The target is a DNA-binding MarR family transcriptional regulator from Pigmentiphaga.

Target sequence: MSSDPRAFPSQSTVHLQIARTYAACISAFEQYTDIHIVRWRVLFMLYNRGESTQKELAEHTGLDGWSITRAVKPMEEEGFIERELVRSDNRLTLVKLTAAGRALYKRLEKRREAFLRHALHGMGPDEVELMERLLARVESNLADPELAAAFKPDPAA

Starting binder: MEELLDELKDLKDNADPDSDDIKEEGKKFLKALKKFRKALKKNKDLDEEERNYYEFYFYYYFIFFYNGYGDLFGPEEIGDDELLGR

Co-folded model of the target and the binder:
Amino acid sequence: MSSDPRAFPSQSTVHLQIARTYAACISAFEQYTDIHIVRWRVLFMLYNRGESTQKELAEHTGLDGWSITRAVKPMEEEGFIERELVRSDNRLTLVKLTAAGRALYKRLEKRREAFLRHALHGMGPDEVELMERLLARVESNLADPELAAAFKPDPAA
Amino acid sequence: MEELLDELKDLKDNADPDSDDIKEEGKKFLKALKKFRKALKKNKDLDEEERNYYEFYFYYYFIFFYNGYGDLFGPEEIGDDELLGR
Repeated sequence: MSSDPRAFPSQSTVHLQIARTYAACISAFEQYTDIHIVRWRVLFMLYNRGESTQKELAEHTGLDGWSITRAVKPMEEEGFIERELVRSDNRLTLVKLTAAGRALYKRLEKRREAFLRHALHGMGPDEVELMERLLARVESNLADPELAAAFKPDPAA
Repeated sequence: MEELLDELKDLKDNADPDSDDIKEEGKKFLKALKKFRKALKKNKDLDEEERNYYEFYFYYYFIFFYNGYGDLFGPEEIGDDELLGR
């Protein structure tokens, strides 16, 4: 046991805890809302940020493009979104909510709140905010190319 | 355990979002996940570090499966509670 509070926690299993917690979240979210988590994330982004390319959806959600592609196809077939190629770059697909998609999002808001009340039960606002800031810091570190250069084995060997 | 992990890696590496047989691909993936989870639970030769290593990859591949295929299956088909240990 290290007595130095600044010692690096080499025995941390934080990455396992993140993965396990997220798996529980996506399962419970669907139980509360009756909508798949990826579909919800697409609805949320389009409703709150407006029309977006599939590339932007992947970037903003942190989901891989495969998951976005799989979700948007049935959502379009069911009438919740529309897709069109971007005129200036045919590799880009623009996604927009339909009226039905906006209505679906609004119906699900209460169910999402119920999920959050369960998942965050017993936590105060300061605890929730702290957790969010710490997770954002981990994301920022992993996305930072200078940190990647500093820590990755050379030459990636 | 490594052979089962390699099976999941192959399924992920060969995943095709435009496949005509997407539901069947998802079924294969789900079966492999269940087999991996059962084997992990039954394996008594793993120390704690090895168990954490394989548990991480179980959740990694579960998340990939769920994000890409989960919409195609009902909760009874996936068996979330049993699979996640709830």

All structures and binding outcomes here are computed predictions, untested by experiment.

## Mutant 1

In binder helix 3, Glu55 touches target Leu16, while Asp71 contacts target His36 and forms a salt bridge with Arg39. Do Glu55→Lys and Asp71→Pro reduce predicted affinity?

Result: Yes, sharply, so the starting design remains the incumbent, the best so far. Target Leu16 and His36 stay in contact, but the salt bridge disappears. That loss, helix strain from proline or the charge reversal at 55 could be responsible.

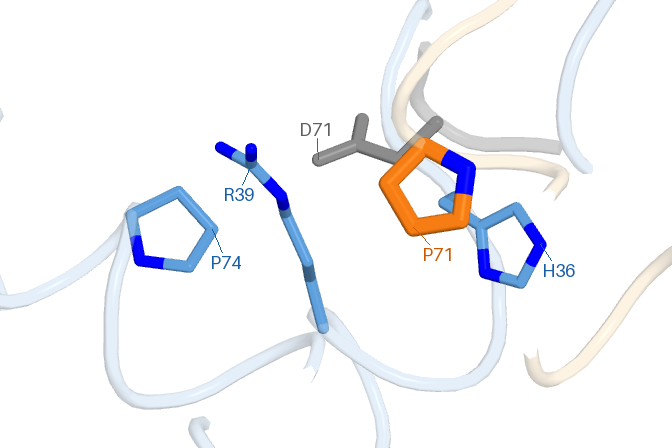
Asp71→Pro near target His36 and Arg39, with the old side chain gray, the new one orange and target residues blue. Here and below, any dashes link polar atoms that lie close in one sampled model; the text follows the consensus of the predictions, so the two can differ.

## Mutant 2

The binder's loop residue Asp16 grazes target Trp66, and Asn52 in helix 3 rests on target Leu16. What's the verdict on Asp16→Leu with Asn52→Thr?

Result: Neutral, with predicted binding about unchanged; neither is kept. The leucine's backbone hydrogen-bonds to target Trp66, and the threonine touches target Thr13 and Leu16. These additions may be too peripheral to matter.

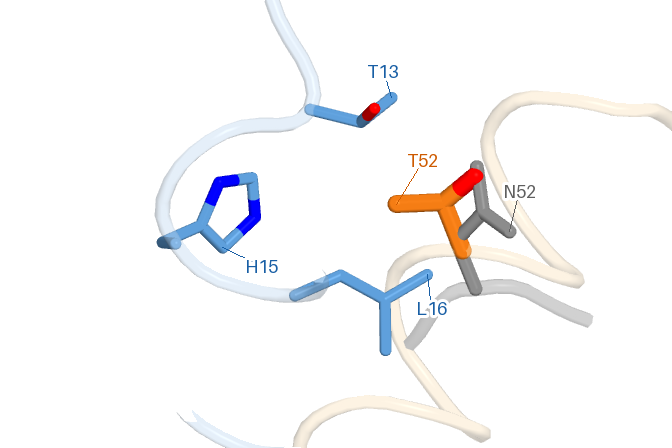
Asn52→Thr beside target Thr13, His15 and Leu16.

## Mutant 3

Binder Tyr66, in helix 3, lies against target Ile26, His36 and Ile37, hydrogen-bonding to Glu30 and, through the backbone, His36. Is Tyr66→Glu predicted to be enhancing, neutral or detrimental?

Result: Neutral, and it is not adopted. Glutamate retains the target Ile26 contact and backbone bond, despite putting negative charge near Glu30. The aromatic ring appears dispensable.

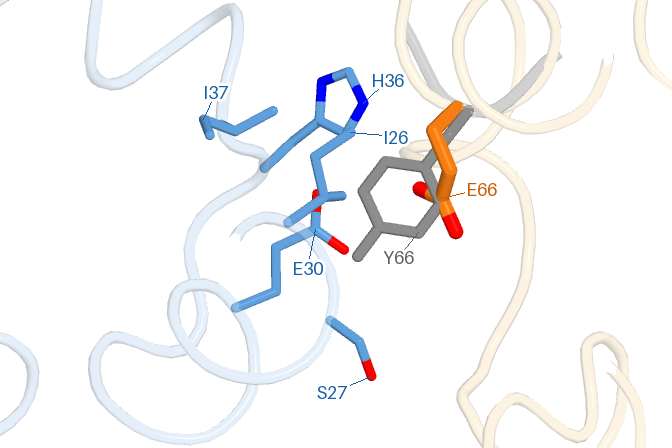
Tyr66→Glu among target Ile26, Glu30, His36 and Ile37.

## Mutant 4

The binder's C-terminal Arg86 brushes target Ser27 and Gln31. Would Arg86→Leu hurt binding?

Result: No, little effect is predicted, and the incumbent stays. Leucine only skims target Ala24, suggesting that this tail contributes little.

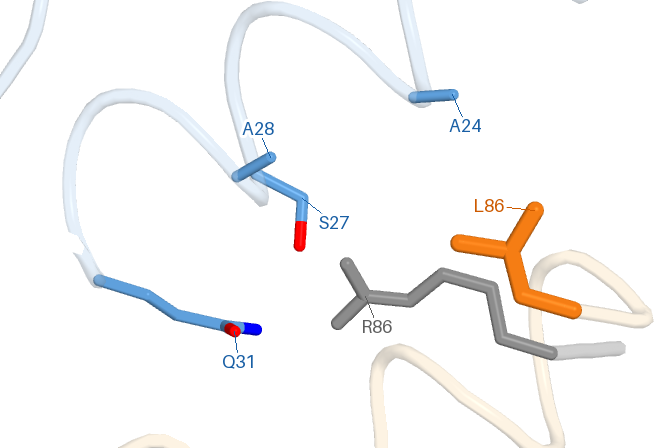
Arg86→Leu near target Ala24, Ser27 and Gln31.

## Mutant 5

In binder helix 3, Asn52 contacts target Leu16 and Gly70 lightly touches target His36. Should we expect Asn52→Leu with Gly70→Met to leave binding intact or change it?

Result: Change it, much for the worse in the model; both are dropped. The leucine shifts to target Thr13, and the methionine finds no stable partner. Binder Asp80 loses its hydrogen bond to target Ser27, and Leu84 leaves target Ala23. Added bulk may displace helix 4, though neither mutation can be singled out.

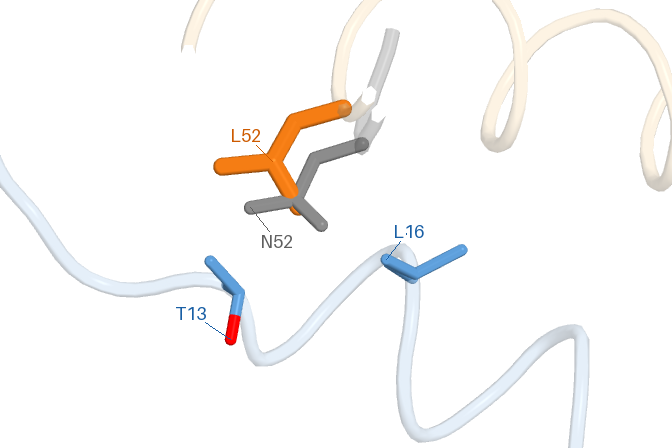
Asn52→Leu beside target Thr13 and Leu16.

## Mutant 6

Binder Glu55 touches target Leu16, while Tyr59, one turn along, covers target Leu16, Ala19, Arg20 and Ala23. Do Glu55→Lys and Tyr59→Thr lower predicted affinity?

Result: Yes, greatly, and both are discarded. Threonine reaches only target Ala19, lysine scarcely meets Leu16, and the binder's Phe56 and Phe62 lose packing. Removing the ring probably leaves a gap, but the lysine, shared with mutant 1, is also suspect.

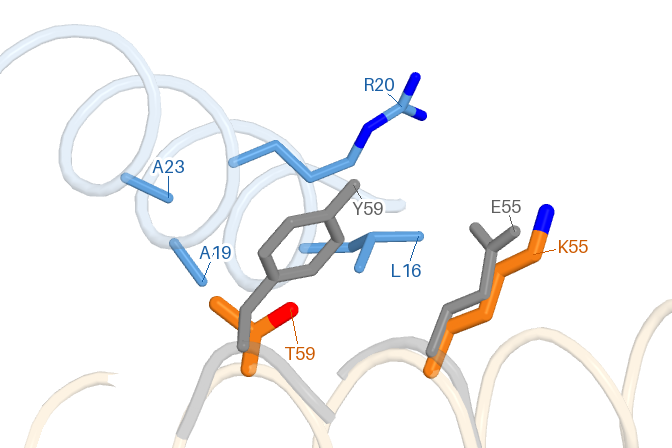
Tyr59→Thr and Glu55→Lys facing target Leu16, Ala19, Arg20 and Ala23.

## Mutant 7

Binder Tyr59 spans the target helix from Leu16 to Ala23, and Leu72, also in helix 3, grazes target Arg70. How do Tyr59→Glu and Leu72→Phe fare?

Result: Unfavourably, with far weaker predicted binding; the incumbent holds. No reliable bound arrangement emerges, so contacts cannot explain this. Burying a charge against a largely nonpolar patch is one plausible cost.

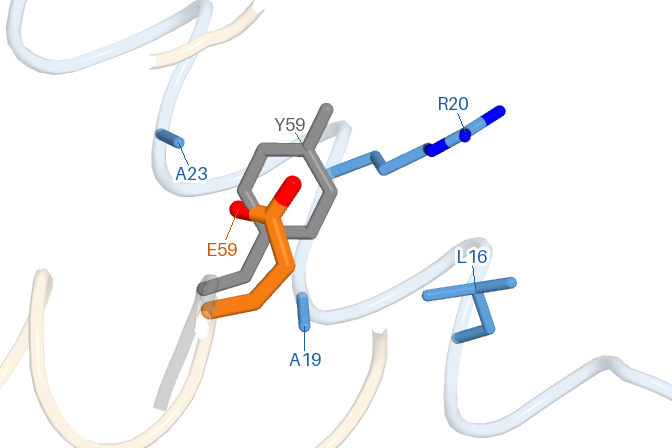
Tyr59→Glu with target Leu16, Ala19, Arg20 and Ala23.

## Mutant 8

Binder Tyr59 covers the target's Ala19 patch, while Phe64 in helix 3 leans on target Trp66. Classify the predicted effect of Tyr59→Asp with Phe64→Trp: enhancing, neutral or detrimental?

Result: Detrimental, so neither is retained. The tryptophan keeps target Trp66 and hydrogen-bonds to target Asp64, but the aspartate hardly reaches Ala19 and Arg20. Every Tyr59 replacement so far accompanies a decline, implicating the lost ring, although none occurs alone.

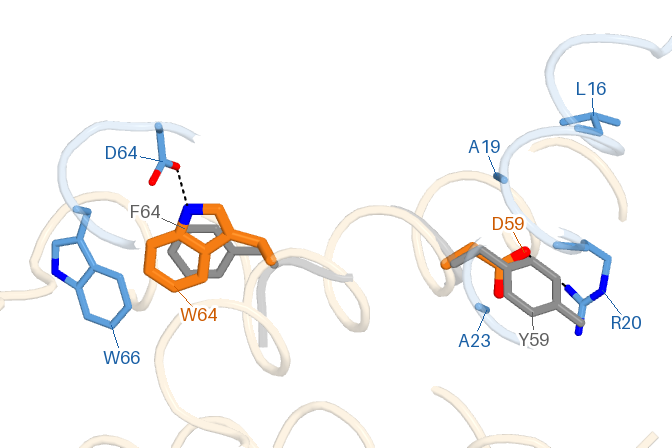
Tyr59→Asp and Phe64→Trp with target Ala19, Arg20, Asp64 and Trp66.

## Mutant 9

The binder's loop residue Ala15 touches target Trp66, and Phe56 in helix 3 contacts target His15, Leu16 and Ala19. Would Ala15→Leu with Phe56→Leu harm binding?

Result: No, no real effect is expected, and the incumbent remains. Binder Leu15 still meets target Trp66, though Phe64 no longer does. Leu56 gives up target Ala19 but holds His15 and Leu16, which apparently suffices.

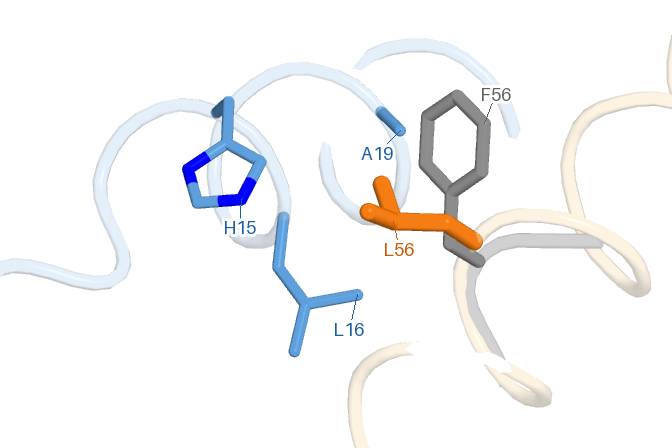
Phe56→Leu against target His15, Leu16 and Ala19.

## Mutant 10

Binder Asp16 skims target Trp66, and Phe56 sits on target His15, Leu16 and Ala19. Should Asp16→Phe with Phe56→Leu preserve binding or alter it?

Result: Preserve it, by prediction; neither is carried forward. The leucine again keeps target His15 and Leu16, while the phenylalanine only grazes Trp66. Binder Ala15 and Phe64 both leave target Trp66, suggesting that those contacts are individually modest.

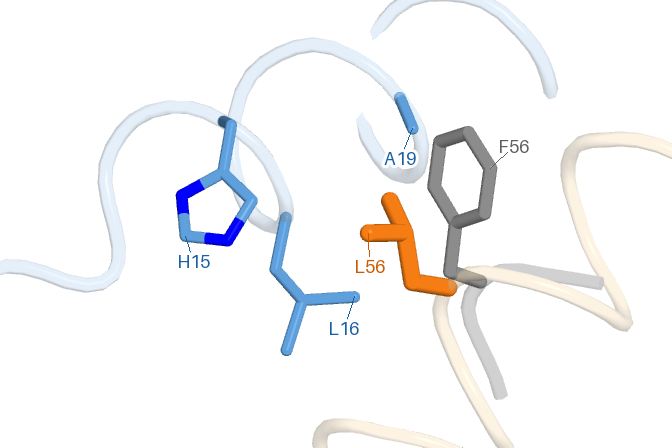
Phe56→Leu alongside target His15, Leu16 and Ala19.

## Mutant 11

Pro17, in a binder loop, touches target Trp66 and Arg70. Does Pro17→Met reduce predicted affinity?

Result: No, it stays about level, as does the choice of incumbent. Methionine keeps only target Trp66, and binder Leu72 picks up target Arg70. The loop seems not to need proline's rigidity.

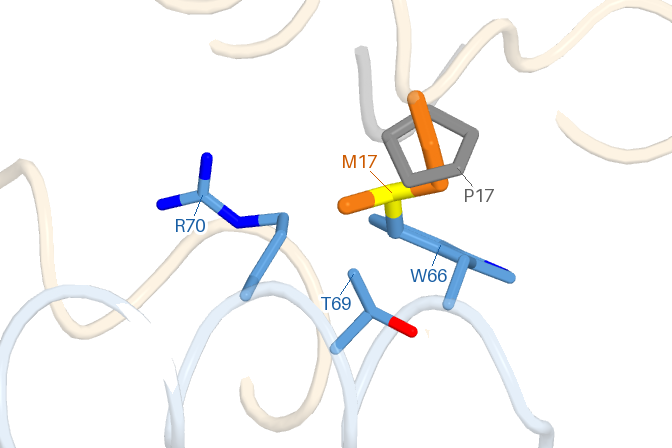
Pro17→Met near target Trp66, Thr69 and Arg70.

## Mutant 12

Binder Tyr66 contacts target Ile26, His36 and Ile37 and hydrogen-bonds to Glu30; the binder's loop residue Gly74 has no consistent partner. What's the verdict on Tyr66→Arg with Gly74→Thr?

Result: Favourable: predicted binding improves, and this becomes the incumbent. Arginine forms a salt bridge with target Glu30, keeping the Ile26 contact and His36 backbone bond. Charge pairing may help, but glutamate was tolerated here, so charge is unlikely to be everything. Thr74 makes no lasting contact, yet could act through the loop's shape.

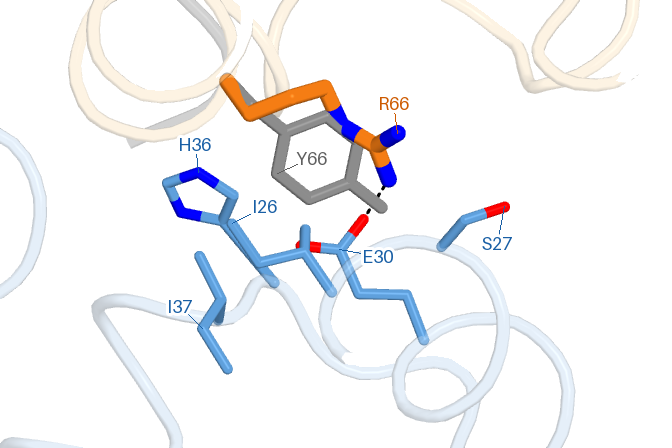
Tyr66→Arg among target Ile26, Glu30 and His36.

## Mutant 13

Binder Phe56 contacts target His15, Leu16 and Ala19. Asp71 touches target His36 and now pairs with target Arg70. Are Phe56→Met and Asp71→Ser together predicted to enhance, spare or impair binding?

Result: Impair it severely; both are rejected. Methionine retains phenylalanine's partners, but serine loses the salt bridge, and binder Ile63 leaves target Ala23. As in mutant 1, removing the acid at 71 is a likely contributor.

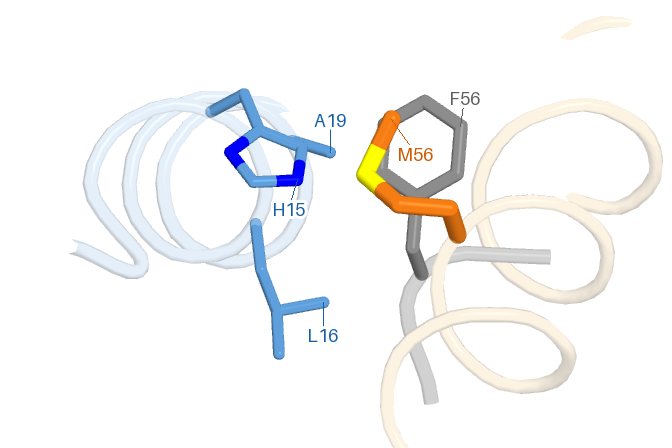
Phe56→Met against target His15, Leu16 and Ala19.

## Mutant 14

Leu84, in binder helix 4, rests on target Ala23. Would Leu84→Ile hurt binding?

Result: No, the prediction is much the same, and leucine stays. Isoleucine only brushes target Ala23, Ala24 and Ser27, so snug packing here seems optional.

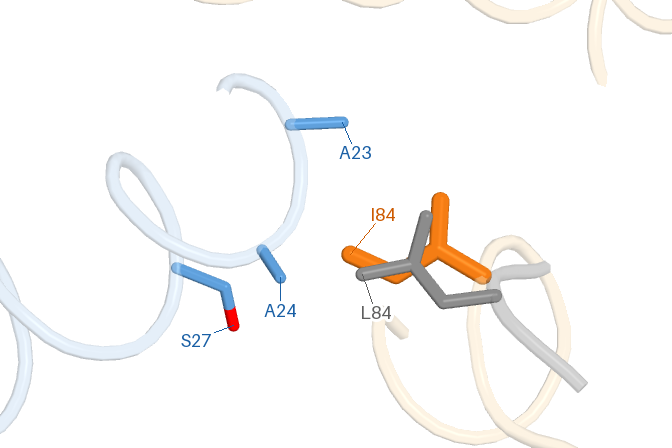
Leu84→Ile near target Ala23, Ala24 and Ser27.

## Mutant 15

Binder Phe56 lies on target His15, Leu16 and Ala19, while Arg66 touches target Ile26 and pairs with Glu30. Should we expect Phe56→Met with Arg66→His to leave binding intact?

Result: No, predicted binding weakens, and the incumbent stands. Histidine keeps target Ile26 and the His36 backbone bond but loses the salt bridge. Methionine retains the old contacts, yet binder Ile63 again leaves target Ala23, so either mutation could contribute.

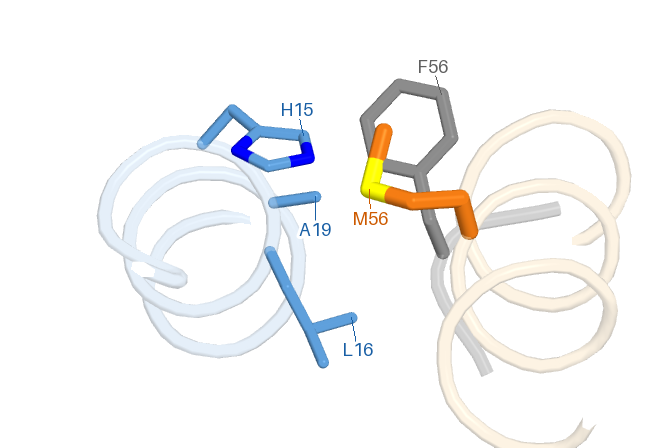
Phe56→Met beside target His15, Leu16 and Ala19.

## Mutant 16

Asn67, in binder helix 3, touches target Val38. Does Asn67→His lower predicted affinity?

Result: No, it raises it, making this the new incumbent. Histidine sits against target Tyr22, Val38 and Leu63, hydrogen-bonds to Tyr22 and adds a backbone bond to His36. Its polar ring probably fills space that asparagine leaves empty, and this gain belongs to one mutation alone.

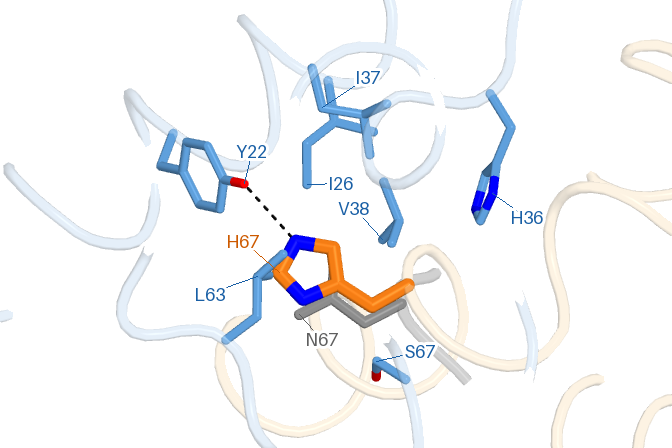
Asn67→His among target Tyr22, His36, Val38 and Leu63.

## Mutant 17

Asp80, in binder helix 4, contacts and hydrogen-bonds to target Ser27. How does Asp80→Phe fare?

Result: Unfavourably, with a large predicted loss, so aspartate stays. Phenylalanine cannot make that hydrogen bond and scarcely touches target Ser27, while binder His67 loses its backbone bond to target His36. A small polar anchor here may help seat the rest of the interface.

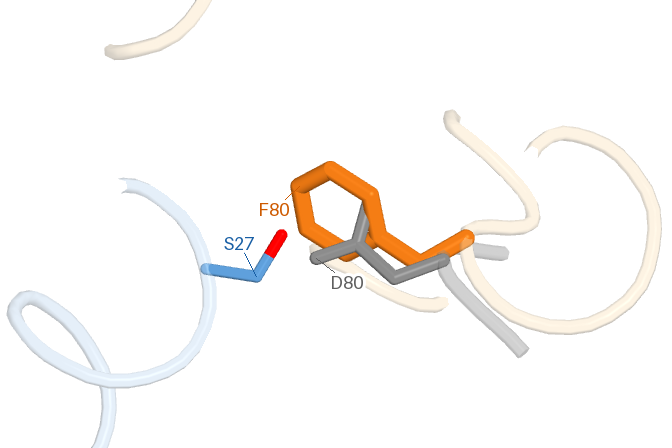
Asp80→Phe beside target Ser27.

## Mutant 18

Tyr69, in binder helix 3, lies against target Trp66. Is the predicted effect of Tyr69→Leu enhancing, neutral or detrimental?

Result: Neutral, and it is not adopted. Leucine still contacts target Trp66, and binder Leu72 gains target Arg70. Nonpolar contact seems sufficient without a ring.

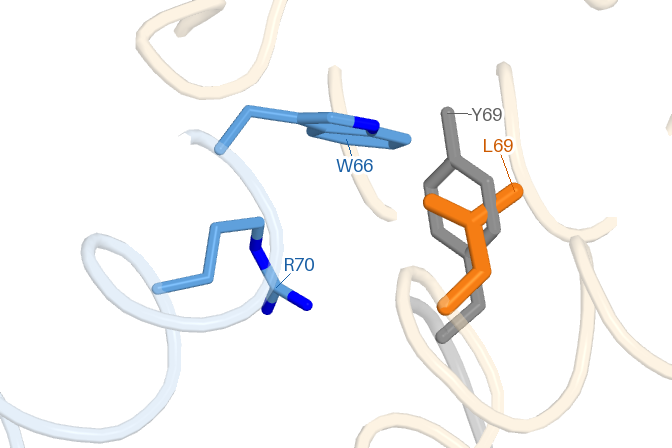
Tyr69→Leu near target Trp66 and Arg70.

## What this target wants

The best design is mutant 16, carrying Tyr66→Arg, Asn67→His and Gly74→Thr. Its modelled interface is confident, and its predicted binding is far better than the starting design's.

Final binder: MEELLDELKDLKDNADPDSDDIKEEGKKFLKALKKFRKALKKNKDLDEEERNYYEFYFYYYFIFFRHGYGDLFTPEEIGDDELLGR

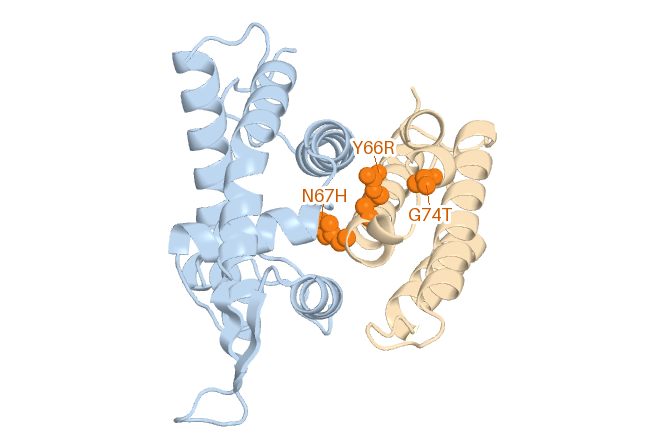
The final complex, with the target pale blue, the binder pale orange and side chains that differ from the start as orange spheres.

The predictions favor an interface built on binder helix 3, with nonpolar side chains along the target's His15 to Ile26 stretch: a large ring at 59, phenylalanine or leucine at 56, and Ile63. They favor histidine at 67, facing target Tyr22, Val38 and Leu63, and aspartate at 80 for target Ser27; these positions have the cleanest evidence. Paired mutations also support binder Arg66 opposite target Glu30, Asp71 near target Arg70, and Glu55, which pairs with target Arg20 in the final model.

Binder positions 15 to 17, 69, 84 and 86 tolerate the substitutions tried, without predicted gain. The predictions argue against phenylalanine at 80 and, less directly, against small or acidic residues at 59, lysine at 55, methionine at 56, removing the acid at 71, and enlarging 52 and 70 together.